The target is a coil-containing protein from an unclassified Caudoviricetes phage, or possibly one domain of it: MRDSFERKVGIALAEWGWKKDVGEGMIMLLELMVKTQCGRYNSHTETGFLNSMKVMTKAGFPNKLGREFMMHMLYASSNQRPPAFKLMEKNRS

The starting design is an 84-residue minibinder: MTEEERKIIEKNEKIKEELAANVDEVAENGASKKEQKKYLKKYKKAIKKLDKAVDAAPGPERRINLFFLAEGVLLKQILRELFQ

Predicted complex (target, then binder):
């Protein structure tokens, strides 16, 4: 998943004309997701990049992939994930 | 890490801990319609405060605040899903 998602980020960066490495592109993706949730304006190319990654619902909330991405960005190097995230799995069983 | 960065991290950690604890409480005990509105208003206020901090603090502080903002947004989304 990480390798395939990172490849998609690289493709989307090039498609929308940004010269960023994939790591900085992922930080930009995170920023665009949270700014959308805060009601902030995204430019045409920022919106195109965000839409290419398919991490948001049409209503502008993070979808399942978007939440997985956000958890990865926030907690990938930490074993101290908030307990609340484990409770989300309760709806699946 | 600068002293200012450390203080920003400490302050934002307390906000995050409170928000995460609220989600845990709701997941375990549920929430009435009145409580749901109260929680969402609380998260909206916390997110707005963090959003302002991202705008106000360029440089390394901005990225620190961005990640705290992202965590607040994620916790709010988890809470919304618990209410559904």
């Amino acid at each position: 998943m990480r390798d395939s998602f990172e490849r998609k980020v690289g493709i989307a960066l090039a498609e929308w004309g940004w010269k960023k490495d994939v790591g900085e592109g992922m930080i930009m993706l995170l920023e665009l997701m949270v700014k959308t949730q805060c009601g902030r304006y995204n430019s045409h190319t920022e919106t195109g990049f965000l839409n290419s990654m398919k991490v948001m619902t049409k209503a502008g909330f993070p979808n399942k992939l978007g939440r997985e991405f956000m958890m990865h960005m926030l907690y990938a190097s930490s074993n101290q994930r908030p307990p609340a995230f484990k409770l989300m799995e309760k709806n699946r069983s | 890490m600068t002293e200012e960065e450390r203080k920003i991290i400490e302050k934002n950690e307390k906000i995050k801990e409170e928000l995460a604890a609220n989600v845990d409480e709701v997941a375990e005990n549920g929430a009435s319609k009145k409580e749901q509105k109260k929680y969402l208003k609380k998260y909206k206020k916390a997110i707005k405060k963090l959003d302002k901090a991202v705008d106000a603090a360029p440089g390394p502080e901005r990225r620190i605040n961005l990640f705290f903002l992202a965590e607040g947004v994620l916790l709010k989304q988890i809470l919304r899903e618990l209410f559904q």

The site is mostly helical, with a hydrophobic face formed by the target's L30, V34, M70, L74 and F85. The binder lays its third helix across this face through F67, L69, A70, V73, L74 and L75. Around it, binder D51 and D55 pair with target R40, binder R62 with target E31, and binder R63 with target E24.

Every structure and outcome here is computed, with no binding measurement behind it. Each variant is made from the template, the best design up to that point, and compared with it. Residues belong to the binder unless assigned to the target.

I47R+D51Y is predicted to bind far worse than the starting design. In the second helix, R47 gains a hydrogen bond to the backbone of target Q37, and Y51 spreads over target V34, K35, C38 and R40. But the salt bridge from D51 to target R40 is gone, and a new positive charge sits near that arginine. The added packing apparently cannot make up for the poorer charge match.

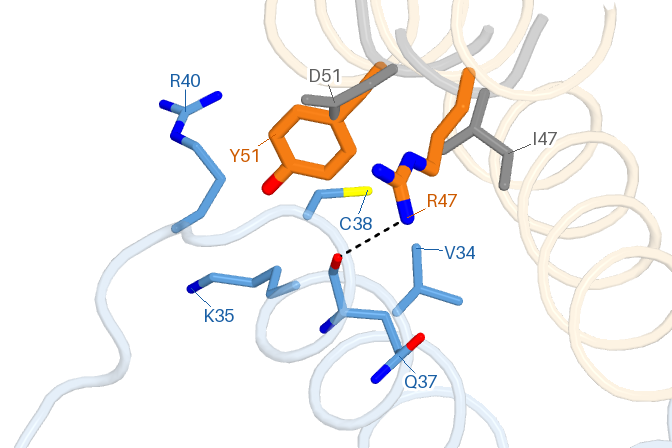
D51Y and I47R near target V34, K35, Q37, C38 and R40, with old side chains in gray, new ones in orange and target residues in blue. Dashes in these pictures mark polar contacts in a single prediction; a bond that most other predictions lack is treated as absent in the text.

D51S+F83L underperforms in silico. The short, neutral serine only grazes target C38 and R40, and again the salt bridge is lost. Position 83 has no lasting contact with either side chain, so the missing aspartate is the likelier cause.

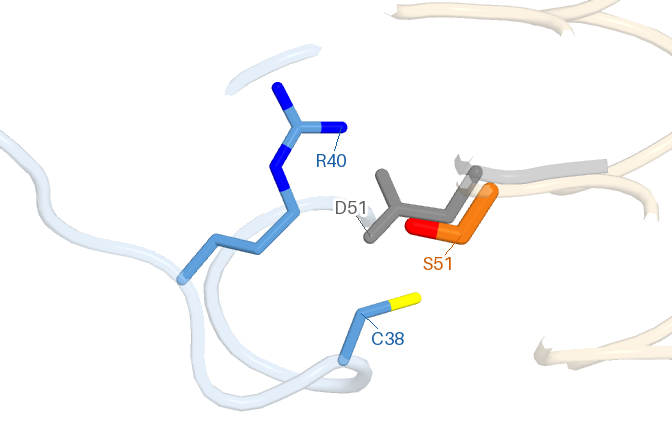
D51S beside target C38 and R40.

R63F+L69D is predicted to impair binding severely, and no reliable bound arrangement emerges. In the template, R63 pairs with target E24 and rests on target I27, while L69 covers target V34 and C38. Phenylalanine cannot form the ion pair, and aspartate would bring a charge against a nonpolar surface. Either change could be responsible.

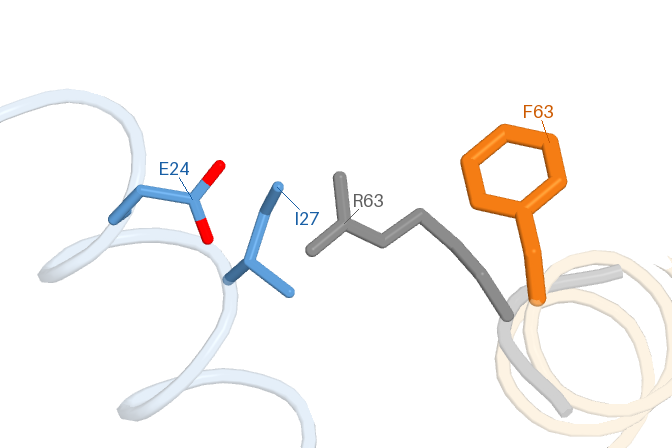
R63F near target E24 and I27, with the variant laid onto the earlier design's pose.

With D51N+L74I, predicted binding is worse. Asparagine keeps the size of aspartate and hydrogen-bonds to target R40, but lacks the charge. Binder L74 reaches target R67, M70, M71 and F85, whereas isoleucine, branched nearer the backbone, keeps only target M70. Both edits are chemically conservative, yet each gives up part of the interface.

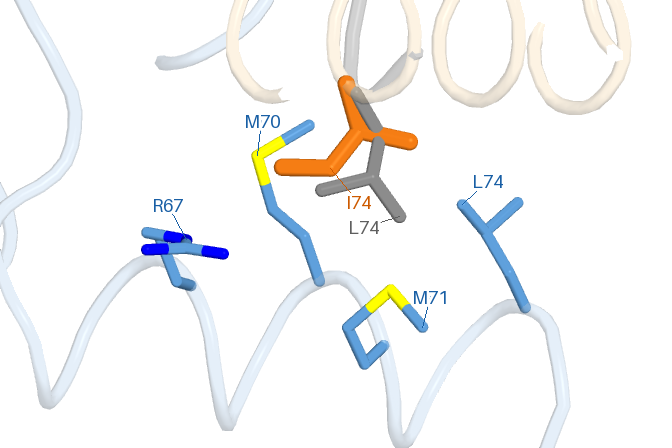
L74I among target R67, M70, M71 and L74, with the old binder laid onto the new pose.

A27L+A70F underperforms by a wide margin in silico. L27, in the first helix, finds no stable partner. F70 extends the alanine's contact with target L30 to target V34 and L74, but the binder shifts, R63 loses its salt bridge to target E24, and F67 leaves target L30 and M73. The ring probably needs more room than this position offers.

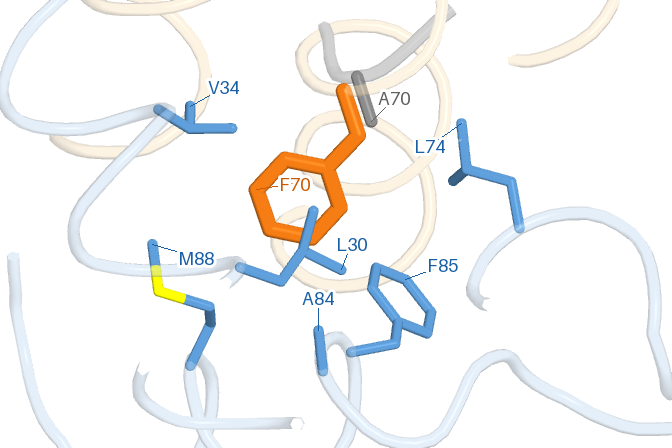
A70F with target L30, V34, L74, A84, F85 and M88, the old binder laid onto the new pose.

A27R+Q77E leaves predicted binding essentially unchanged. Where alanine only brushes target L87, R27 lies against target A84 and L87 and hydrogen-bonds to the backbone of the former. E77 settles more firmly on target F61 and P62 than glutamine does. These contacts bring no net gain, perhaps because charged groups pay to shed water beside nonpolar residues. The starting design remains the template.

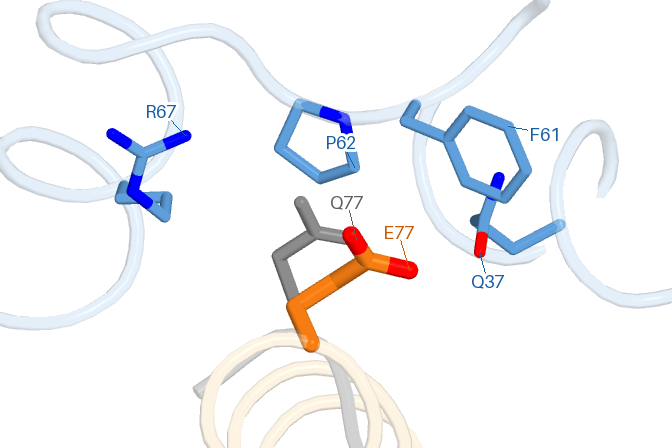
Q77E near target Q37, F61, P62 and R67.

A20M+A27H is predicted to bind better and becomes the template. Both edits lengthen side chains on the first helix: M20 reaches target P82, which alanine does not, and H27 rests on target L87. The third helix also adjusts, with binder L74 gaining target M88 and F67 losing target M73. Broader coverage of the site's nonpolar edge is a plausible explanation, though the two edits cannot be credited separately.

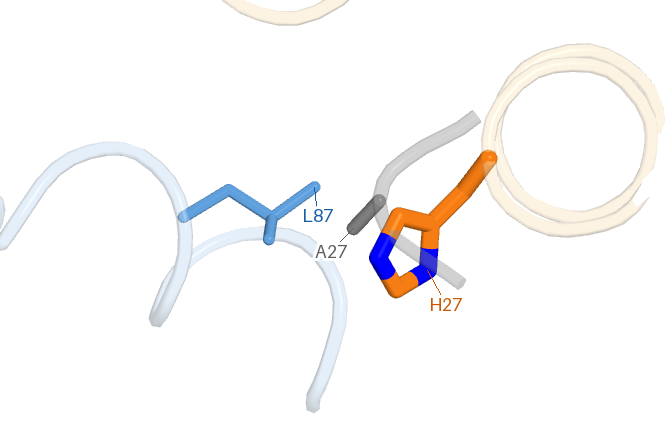
A27H beside target L87.

M20Y+L82F is predicted to impair binding. Y20 keeps the contact with target P82 and adds target A84. Near the binder's C terminus, however, L82 lies on target L87, while F82 gives that up and merely skims target N91. I78 also loses target L87, so poorer coverage of this leucine may outweigh what the tyrosine adds.

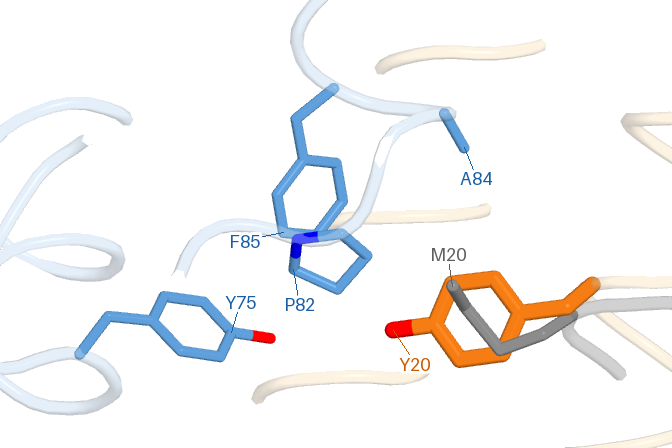
M20Y near target Y75, P82, A84 and F85.

Q77M+I78V outperforms the template in silico, and both edits are carried forward. In the template, Q77 leans on target M88; methionine keeps this contact and adds target P62 and R67. A flexible, nonpolar chain should suit a proline ring and the aliphatic stem of an arginine. The smaller V78 stays on target F85 and M88 while exchanging target L87 for A84. Together the pair seems to fit this end of the site more closely.

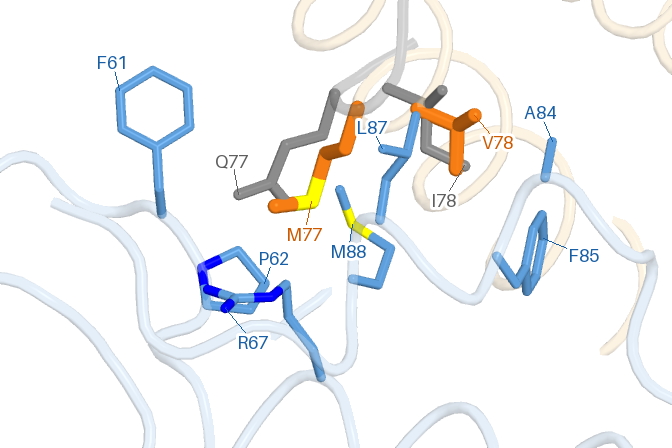
I78V and Q77M with target F61, P62, R67, A84, F85, L87 and M88.

V23H+E71V is predicted to bind much worse, and the model cannot place the binder with confidence. E71 lies against target L74 and Y75 and hydrogen-bonds to the tyrosine. Valine can make no such side-chain bond and is less comfortable in a helix. V23 has only marginal contact with target A84, but a larger histidine could crowd that spot, so the cause remains open.

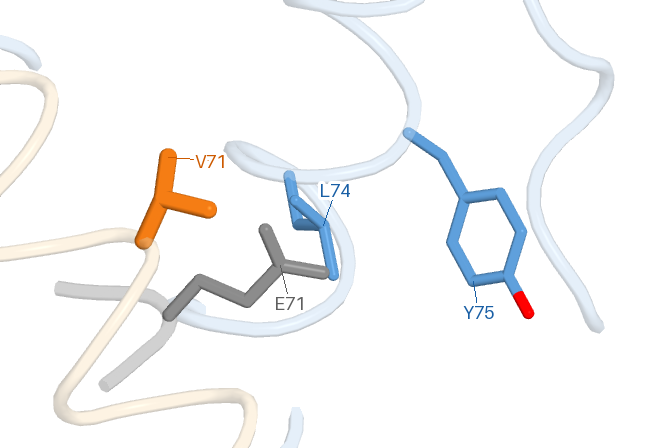
E71V beside target L74 and Y75.

N22A+K76R is predicted to improve binding, giving a new template. Lysine at 76 has no persistent partner, whereas arginine hydrogen-bonds to both the side chain and the backbone of target Q37. Its longer reach and branched array of donors suit such an arrangement. This is the visible gain, although A22, which stays clear of the target, may help by stabilizing the first helix.

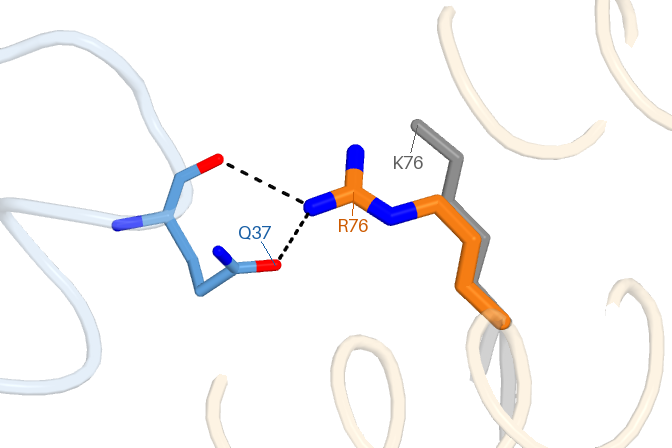
K76R beside target Q37.

For E71D+L75R, predicted binding is far worse. D71 retains the glutamate's contacts, including the hydrogen bond to target Y75. R75 stays against target F85 and also bonds to target Y75, while R76 loses a bond to target Q37. The contacts alone hardly explain so large a drop. Placing a charge where leucine meets an aromatic ring may be costly, as may aspartate's shorter reach and weaker helix preference.

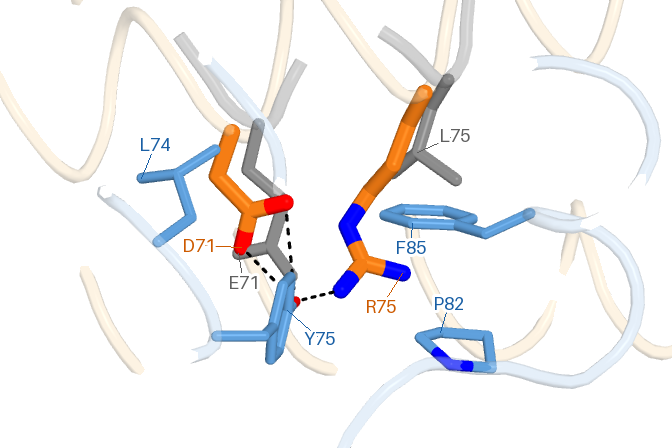
E71D and L75R with target L74, Y75, P82 and F85.

I47L+L75Q underperforms the template in silico. L47 loses the isoleucine's faint contact with target C38. Q75 still lies on target F85, but presents a polar amide in place of a hydrocarbon. Taken with the arginine variant, this suggests that the target's phenylalanine prefers a nonpolar neighbor.

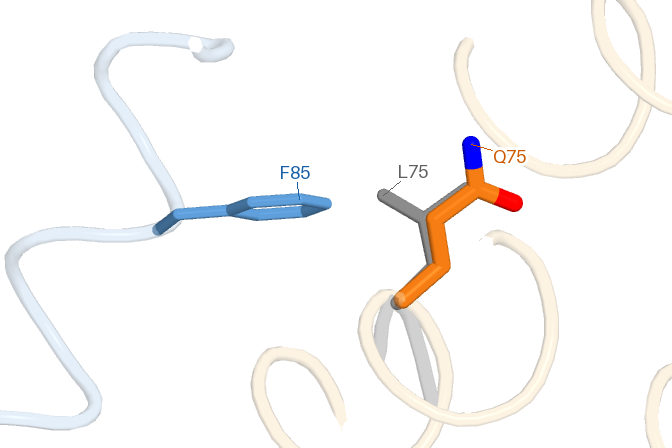
L75Q beside target F85.

P60E+A70L is predicted to impair binding greatly. Position 60 stays off the target, though removing its proline could alter the start of the third helix. L70 adds target V34 and M70 to the alanine's partners, target L30 and L74. Meanwhile R63 leaves target I27, E71 loses its packing on target Y75, and R76 loses a bond to target Q37. As with phenylalanine, extra bulk seems to gain local contact by unsettling the rest of the helix.

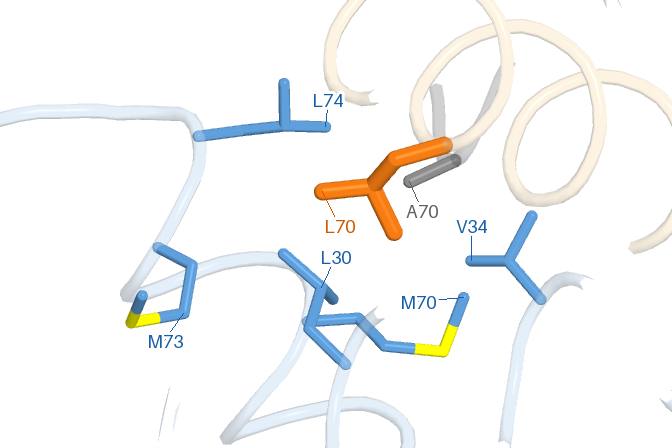
A70L among target L30, V34, M70, M73 and L74.

R62F+A70Q fares far worse in silico and yields no dependable model of the complex. Phenylalanine removes the charge that pairs R62 with target E31. Glutamine would force a larger, polar group into the alanine's place against target L30 and L74. Both are credible causes.

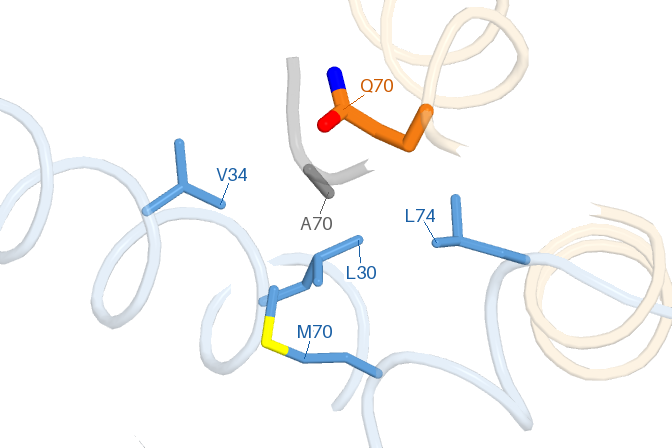
A70Q near target L30, V34, M70 and L74, with the variant laid onto the earlier design's pose.

A70F+M77F is predicted to bind far worse, again without a trustworthy placement. A rigid ring may fit poorly where M77 lies along target P62 and R67. Suspicion falls more on position 70, because every enlargement there accompanies a large predicted loss, whatever the second edit.

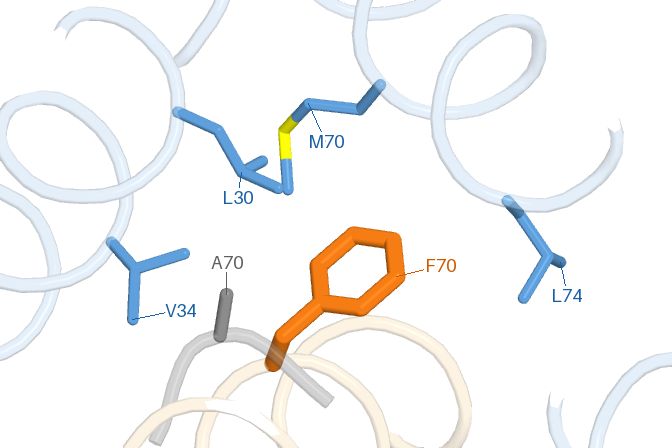
A70F among target L30, V34, M70 and L74.

The best design overall carries A20M+N22A+A27H+K76R+Q77M+I78V and is predicted to bind far better than the start, with a confidently modelled interface: MTEEERKIIEKNEKIKEELMAAVDEVHENGASKKEQKKYLKKYKKAIKKLDKAVDAAPGPERRINLFFLAEGVLLRMVLRELFQ

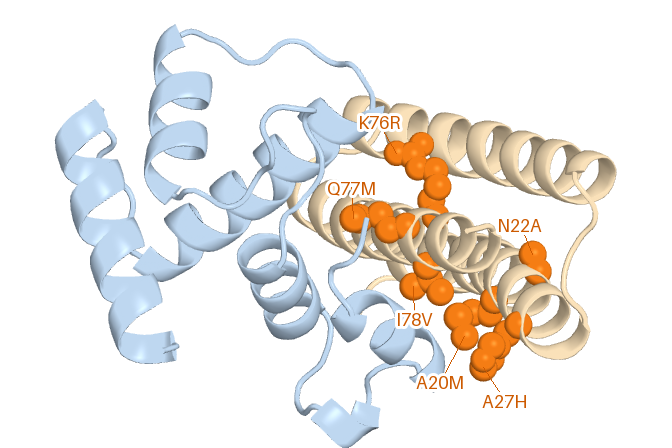
The whole final complex, with the target in pale blue, the binder in pale orange and side chains that differ from the start as orange spheres.

For this target, the predictions favor a closely seated helix with a nonpolar face. F67 covers target L30 and L74, L69 covers target V34 and C38, and binder L74 reaches target R67, M70, F85 and M88. Position 70 appears to need a small side chain such as alanine, and position 75 a nonpolar one against target F85. The favored design extends this face with methionines at 20 and 77, valine at 78 and leucine at 82. H27 arrives with a predicted gain but has no stable contact in the final model.

Around that face, the predictions favor matched polar partners: acids at 51 and 55 for target R40, arginines at 62 and 63 for target E31 and E24, glutamate at 71 for target Y75, and arginine at 76 for target Q37. E81 pairs with target R92 in the final model. Since all edits come in pairs, these preferences are inferred. The changes to avoid, on this computed evidence, are enlarging position 70, neutralizing the charges at 51, 62 or 63, shortening E71, and putting polar groups at 69 or 75. Added contact at one position is a poor trade when it costs the salt bridges and packing along the rest of the helix.